Engineer: The target is a heavy-metal-associated domain-containing protein from Mucilaginibacter, possibly just one domain of it, and the binder is a nanobody.

Target: MAASKTILFKTSMKCAGCVASVTPGLDALKEVRSWKADVSGAEKTLTVDAEETAIPIVVAVLEKVGFKAERIS

Starting nanobody: EVQLAESGGGLVEPGGSLRLSCAASGRTFSIDYMGWGRQAPGKQRELVATIDSDGDAYYVDSVKGRFTISRDNAKNTVYLQMNSLKPEDTAVYYCNALSLLSPDTIESSWGQGTQVTVSS

Predicted structure:
Amino acid sequence: MAASKTILFKTSMKCAGCVASVTPGLDALKEVRSWKADVSGAEKTLTVDAEETAIPIVVAVLEKVGFKAERIS
Amino acid sequence: EVQLAESGGGLVEPGGSLRLSCAASGRTFSIDYMGWGRQAPGKQRELVATIDSDGDAYYVDSVKGRFTISRDNAKNTVYLQMNSLKPEDTAVYYCNALSLLSPDTIESSWGQGTQVTVSS
Repeated sequence: MAASKTILFKTSMKCAGCVASVTPGLDALKEVRSWKADVSGAEKTLTVDAEETAIPIVVAVLEKVGFKAERIS
Repeated sequence: EVQLAESGGGLVEPGGSLRLSCAASGRTFSIDYMGWGRQAPGKQRELVATIDSDGDAYYVDSVKGRFTISRDNAKNTVYLQMNSLKPEDTAVYYCNALSLLSPDTIESSWGQGTQVTVSS
């Protein structure tokens, strides 16, 4: 397993239903060791512990179901 | 955070059985669902079975009737009993824990995987 990094995204997900819609896509990615979505605050975040190669794939997973993701760390 | 450690993989003949175990550690009191996914070479990881804290289980159609998921909440351990194994079941099996930390905060964690090989 390649070394993983903690990567923070801001996202356009606004509720638990939004998170549920991306869950299957995120969990399908072997490059993602864990993820945490927090939509409780003003900034809607997704934190991912993953190989660097997963970054564009995570963004694509969110975009496929209609959400934006921008890396901020 | 939650750490997951799988064991029980191995080489088995078609028609055989294996029992996988996965122990969770760390922030285990928040785990709502545990489960298993698998990844065959060249494929994405796919869900196999899940079980909630009440013991209610879900299975994908390809394993229904052959695999049984169970959970020991006192030990924070999930098991997968795999019977009537087929070559198509060959994969790395990964343990999963899903935590609904609050209505607006969700965390999913995966183990390192254990290899299951079904071959004559």

Where is the site?

Analyst: Along an exposed strand and its neighboring helix. With each chain numbered sequentially, the nanobody's CDR3 loop and Trp110 pair backbone to backbone with target Arg33, Trp35, Ala37 and Val39. Its framework residues Gln39, Gln44 and Arg45 meet the target around Asp27 to Lys30. All structures and binding changes here are computed, not measured.

Engineer: In CDR3, Asp104 touches target Val39 and Ser40, and Ile106 touches target Val19 and Trp35. Which way does binding move with Asp104Met/Ile106Gln?

Analyst: Sharply downward, in the prediction, with no reliable pose. Polar glutamine may suit that greasy patch poorly.

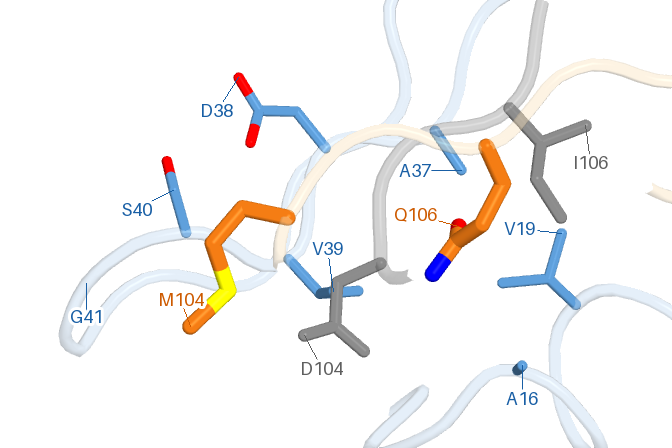
Asp104Met/Ile106Gln near target Val19 and Val39, with old side chains gray, new ones orange and target residues blue. The close-ups each come from a single predicted structure, whose polar contacts are dashed; the text counts only contacts that most of the models share.

Engineer: Binder Ser108 hydrogen-bonds to target Asp27. Does Asp104Gly/Ile106Phe/Ser108Lys weaken or strengthen association?

Analyst: It is predicted to weaken it. The placement is uncertain, so contacts offer no explanation.

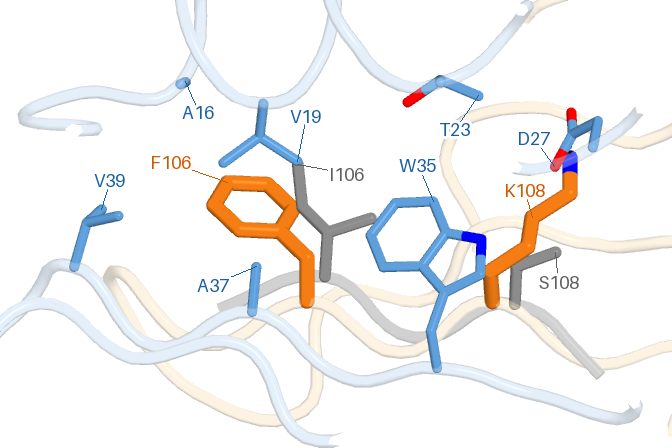
Ile106Phe/Ser108Lys near target Val19, Asp27 and Trp35.

Engineer: Binder Glu107 rests on target Lys36, while Ser109 grazes target Arg33 and Ser34. Tell me what Glu107Phe/Ser109Asp does to affinity.

Analyst: It lowers predicted affinity greatly, leaving no trustworthy pose. Neither edit can be singled out.

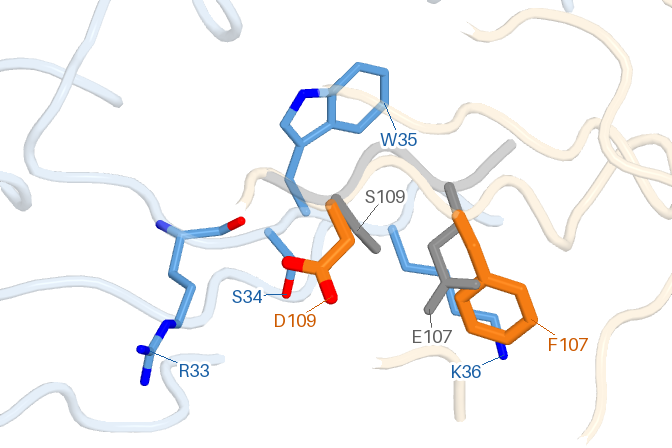
Glu107Phe/Ser109Asp overlaid on the earlier pose, near target Arg33 to Lys36.

Engineer: Tyr33, in CDR1, has no steady target contact. Should I expect Tyr33Asp/Ile106Phe/Ser108Lys to boost binding?

Analyst: Yes, a boost is predicted, and this becomes the working design. Phe106 packs on target Ala16 and Val19, and Lys108 forms a salt bridge with target Asp27, though binder Trp110 loses its hydrogen bond there. Hydrophobic packing and charge pairing plausibly help. Yet both edits also appear in the second step, so Asp33 may matter despite making no steady contact.

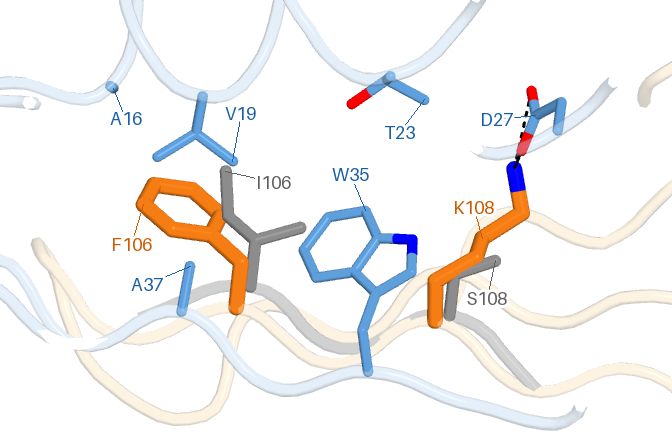
Ser108Lys/Ile106Phe near target Ala16, Val19 and Asp27.

Engineer: Which direction does binding take with Asp104Glu/Phe106Tyr/Lys108Ala, which changes those two contacts and the one at target Val39?

Analyst: Steeply downward, by prediction, without a dependable pose. Alanine cannot form the salt bridge, which may contribute.

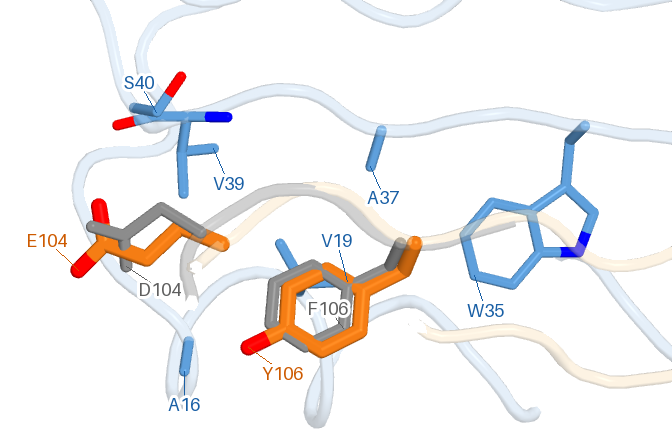
Phe106Tyr/Asp104Glu near target Ala16, Val19 and Val39.

Engineer: CDR3's Leu101 leans on target Lys36. Does Leu101Arg/Asp104Glu/Phe106Lys strengthen or weaken association?

Analyst: It greatly weakens modelled association, and no clear pose emerges. Positive charges beside the target's lysine and hydrophobic patch are plausible liabilities.

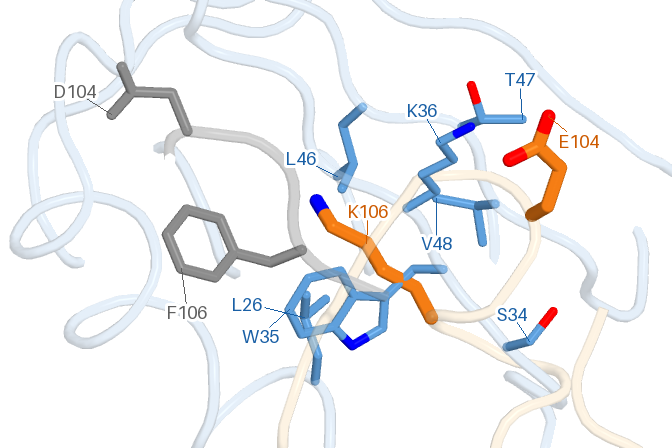
Phe106Lys/Asp104Glu overlaid on the earlier pose, near target Leu26, Trp35 and Lys36.

Engineer: Tell me how Leu101Tyr/Phe106Tyr/Lys108Arg, at the contacts with target Lys36, Val19 and Asp27, affects affinity.

Analyst: It lowers computed affinity. The new residues keep their predecessors' contacts, salt bridge included. Binder Thr105 leaves target Lys36, while binder Arg45 gains a hydrogen bond to target Val32's backbone. These shifts don't clearly explain the decline.

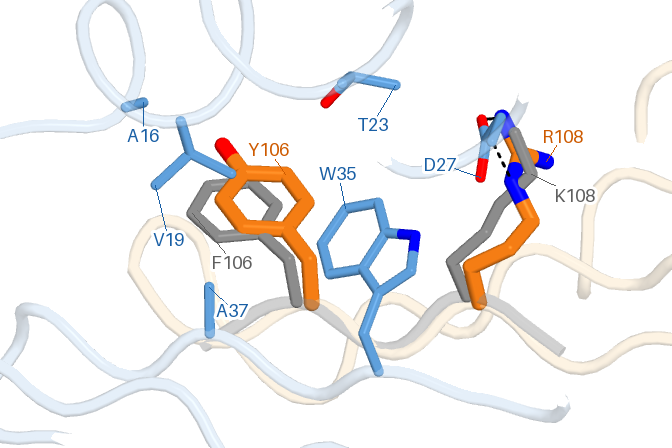
Lys108Arg/Phe106Tyr near target Ala16, Val19 and Asp27.

Engineer: Binder Thr105 touches target Lys36 and hydrogen-bonds to target Asp38. Should I expect a boost from Thr105Leu/Phe106Ile?

Analyst: No, expect a large decline, with no settled pose. Leucine may fit the strand less well than the smaller, beta-branched threonine.

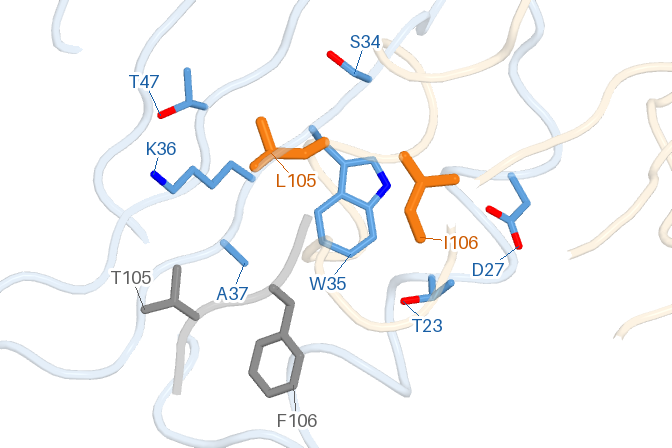
Phe106Ile/Thr105Leu overlaid on the earlier pose, near target Trp35 and Lys36.

Engineer: Where does binding go with Thr105Ile/Lys108Leu, replacing the partners of target Asp38 and Asp27?

Analyst: Far down, in the prediction, and the pose is unreliable. Both acids lose a polar partner, a possible cause.

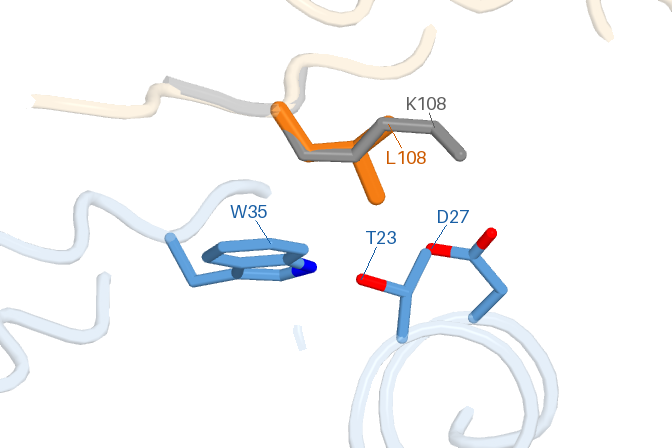
Lys108Leu near target Thr23, Asp27 and Trp35.

Engineer: Binder Glu107 now only brushes target Trp35 and Lys36. Does Asp104Arg/Glu107Met/Lys108Ile weaken or strengthen association?

Analyst: It is predicted to weaken it severely, with no credible pose. Again, losing the charge facing target Asp27 is a suspect.

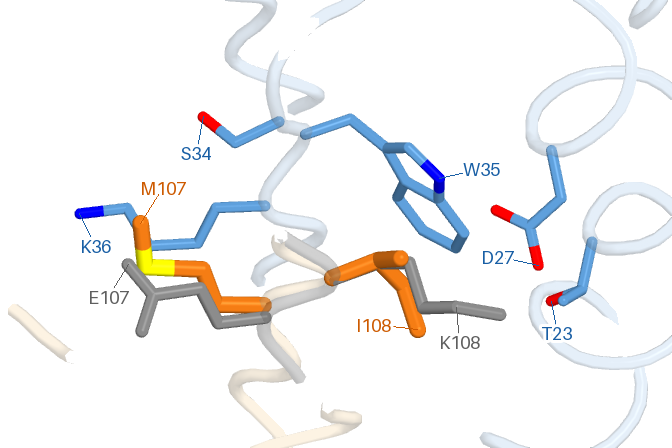
Lys108Ile/Glu107Met near target Asp27, Trp35 and Lys36.

Engineer: CDR3's Leu98 makes no lasting target contact. Tell me what Leu98His/Phe106Ser/Lys108Arg does to affinity.

Analyst: It lowers predicted affinity sharply. Arg108 keeps the salt bridge and Ser106 the backbone bond, but packing on target Ala16 and Val19 vanishes, and binder Leu101 leaves target Lys36. Uncovering the hydrophobic patch is probably costly.

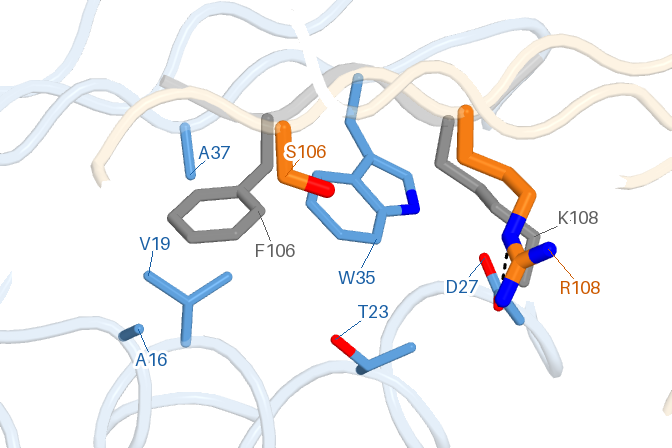
Lys108Arg/Phe106Ser near target Ala16, Val19 and Asp27.

Engineer: Ser53, in CDR2, has no steady contact, and binder Asp104 still packs on target Val39 and Ser40. Should Ser53Arg/Asp104Gly boost binding?

Analyst: Yes, a gain is predicted, and both edits enter the working design. Gly104 gives up the packing but keeps its backbone bond to target Val39, and Arg53 makes no steady contact. Glycine may ease the loop's turn, though its appearance in the second step suggests context matters.

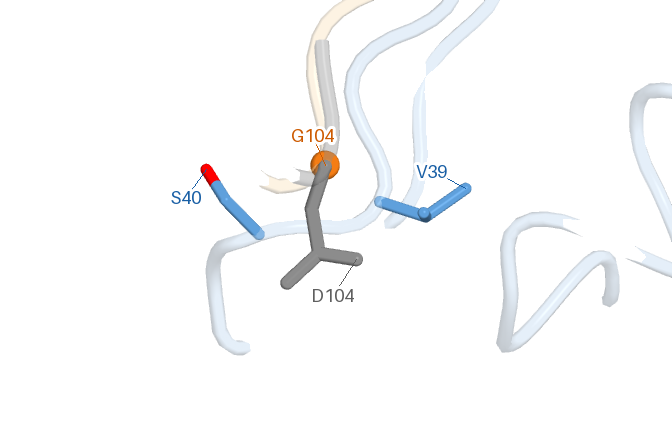
Asp104Gly beside target Val39 and Ser40.

Engineer: Binder Leu98 now grazes target Trp35, and Leu101 still touches target Lys36. Which way does Leu98Phe/Leu101Val/Lys108Asn move binding?

Analyst: Strongly downward, as modelled. Val101 loses its contact, and Asn108 holds target Trp35 but forms no salt bridge. Those losses probably outweigh binder Phe106's added packing on target Ala37.

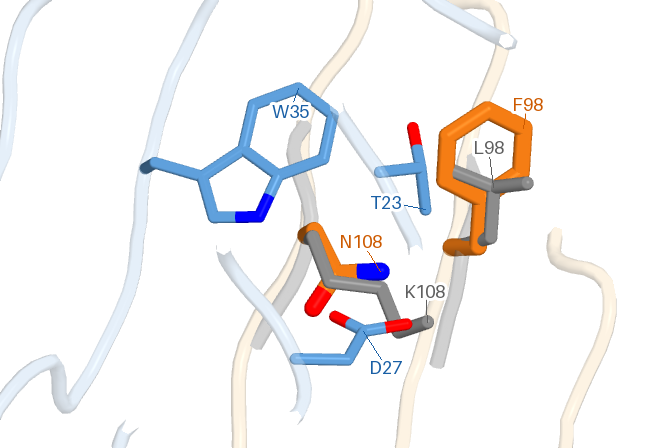
Lys108Asn/Leu98Phe near target Asp27 and Trp35.

Engineer: Binder Gly104 contributes just that backbone bond. Does Leu101Phe/Gly104Ser/Phe106Trp strengthen or weaken association?

Analyst: It weakens predicted association greatly, and the pose is doubtful. All three residues grow, so crowding is possible.

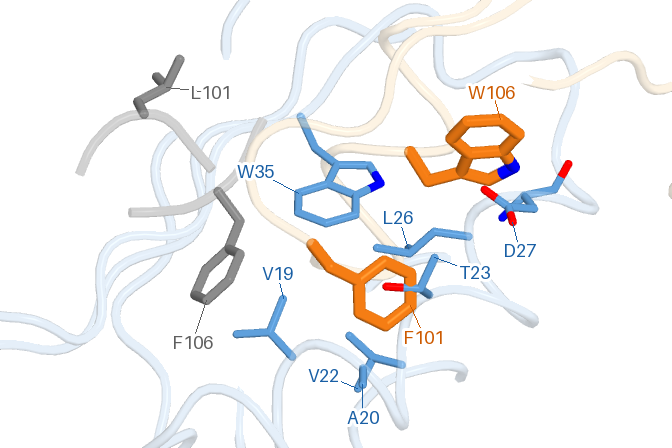
Phe106Trp/Leu101Phe overlaid on the earlier pose, near target Val19, Thr23 and Trp35.

Engineer: Binder Thr105 now touches only target Lys36. Tell me the effect of Thr105Asp/Phe106Trp on affinity.

Analyst: It lowers computed affinity steeply, with no firm placement. Aspartate could repel target Asp38, and tryptophan may again be too bulky.

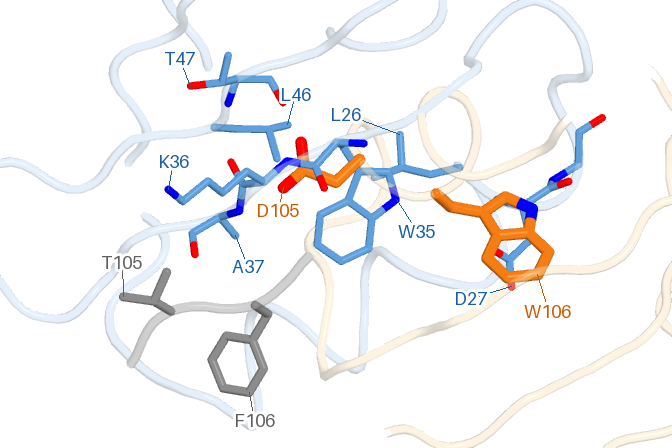
Phe106Trp/Thr105Asp overlaid on the earlier pose, near target Asp27, Trp35 and Lys36.

Engineer: CDR2's Tyr58 has no steady contact, while binder Thr105 and Glu107 lie by target Lys36. Should I expect Tyr58Glu/Thr105Val/Glu107Tyr to boost binding?

Analyst: Yes, a boost is predicted, and all three join the working design. Val105 packs on target Lys36 and Asp38, and Tyr107 on target Ser34 and Lys36. Binder Leu101 loses its contact, and Glu58 makes none. Valine and tyrosine both favor strands and may cover this face better, though no edit is isolated.

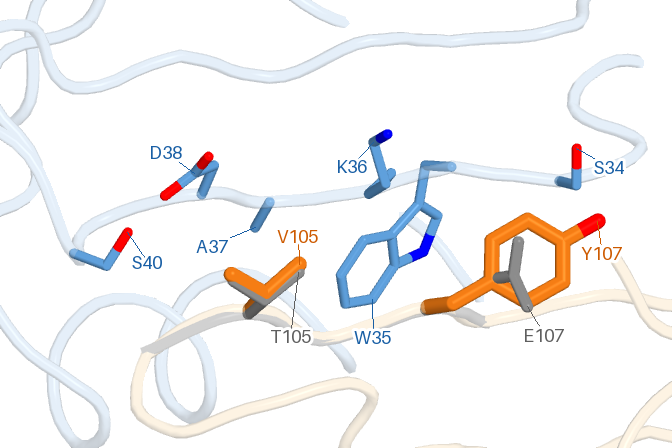
Thr105Val/Glu107Tyr near target Ser34, Lys36 and Asp38.

Engineer: Binder Ser109 still skims target Arg33 and Ser34. Which direction does binding take with Gly104Leu/Val105Pro/Ser109Glu?

Analyst: Far downward, by prediction, with no convincing pose. Proline probably distorts the pairing strand.

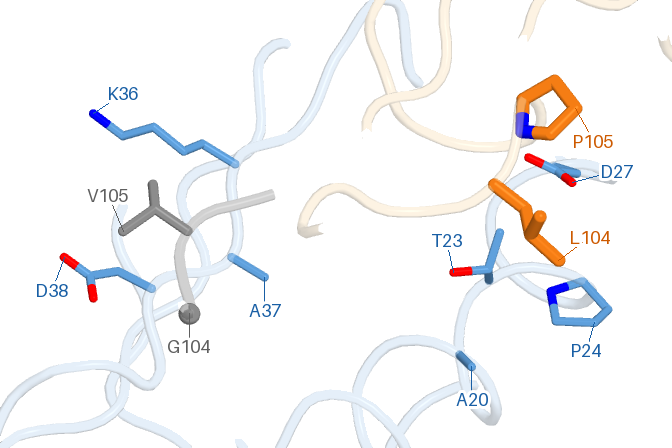
Gly104Leu/Val105Pro overlaid on the earlier pose, near target Asp27, Lys36 and Asp38.

Engineer: Does Gly104Tyr/Val105Ala/Tyr107Met, opposite target Ser34 to Val39, weaken or strengthen association?

Analyst: It is predicted to weaken it greatly. Tyr104 adds packing on target Val39 and Ser40, and binder Leu101 and Lys108 gain some too. But Ala105 loses target Lys36 and Met107 loses target Ser34, so thinner strand coverage may be responsible.

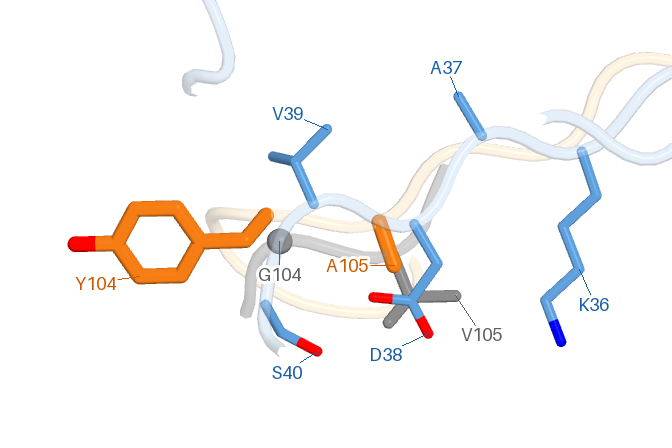
Gly104Tyr/Val105Ala near target Lys36, Asp38 and Val39.

Engineer: Tell me what Gly104Phe/Phe106Leu/Tyr107Phe, facing target Val39, Ala16 and Ser34, does to affinity.

Analyst: It lowers predicted affinity. Phe104 packs on target Val39 and Ser40, and Phe107 adds target Trp35, but Leu106 no longer reaches target Ala16. That loss, or giving up glycine's flexibility, may explain it.

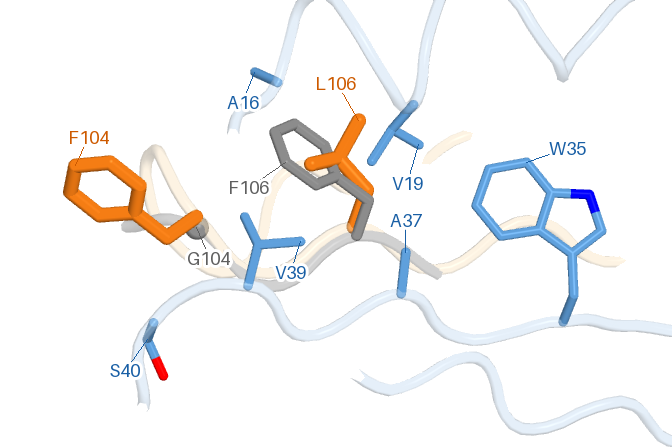
Phe106Leu/Gly104Phe near target Ala16, Val19 and Val39.

Engineer: Which design comes out best?

Analyst: The one carrying Tyr33Asp/Ser53Arg/Tyr58Glu/Asp104Gly/Thr105Val/Ile106Phe/Glu107Tyr/Ser108Lys. Its modelled interface is confident, and its predicted binding is far better than the start's.

Its sequence: EVQLAESGGGLVEPGGSLRLSCAASGRTFSIDDMGWGRQAPGKQRELVATIDRDGDAEYVDSVKGRFTISRDNAKNTVYLQMNSLKPEDTAVYYCNALSLLSPGVFYKSWGQGTQVTVSS

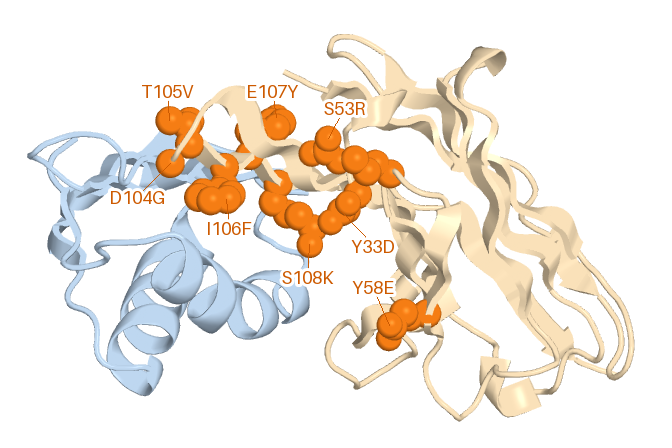
The whole final complex, target pale blue and binder pale orange, with changed side chains as orange spheres.

Engineer: What does this target want from a binder?

Analyst: The predictions favor a strand pairing through binder positions 104, 106, 108 and 110, with framework Arg45 holding the target's backbone around Ala28. They favor glycine at 104, compact valine at 105 and tyrosine at 107 over target Lys36, phenylalanine at 106 against target Ala16 and Val19, and lysine at 108 facing target Asp27.

They disfavor variants with polar residues or tryptophan at 106, uncharged replacements for Lys108, proline at 105 or bulk at 104. Because the edits come in groups, each preference is an inference, and the contribution of binder Asp33, Arg53 and Glu58 remains unexplained.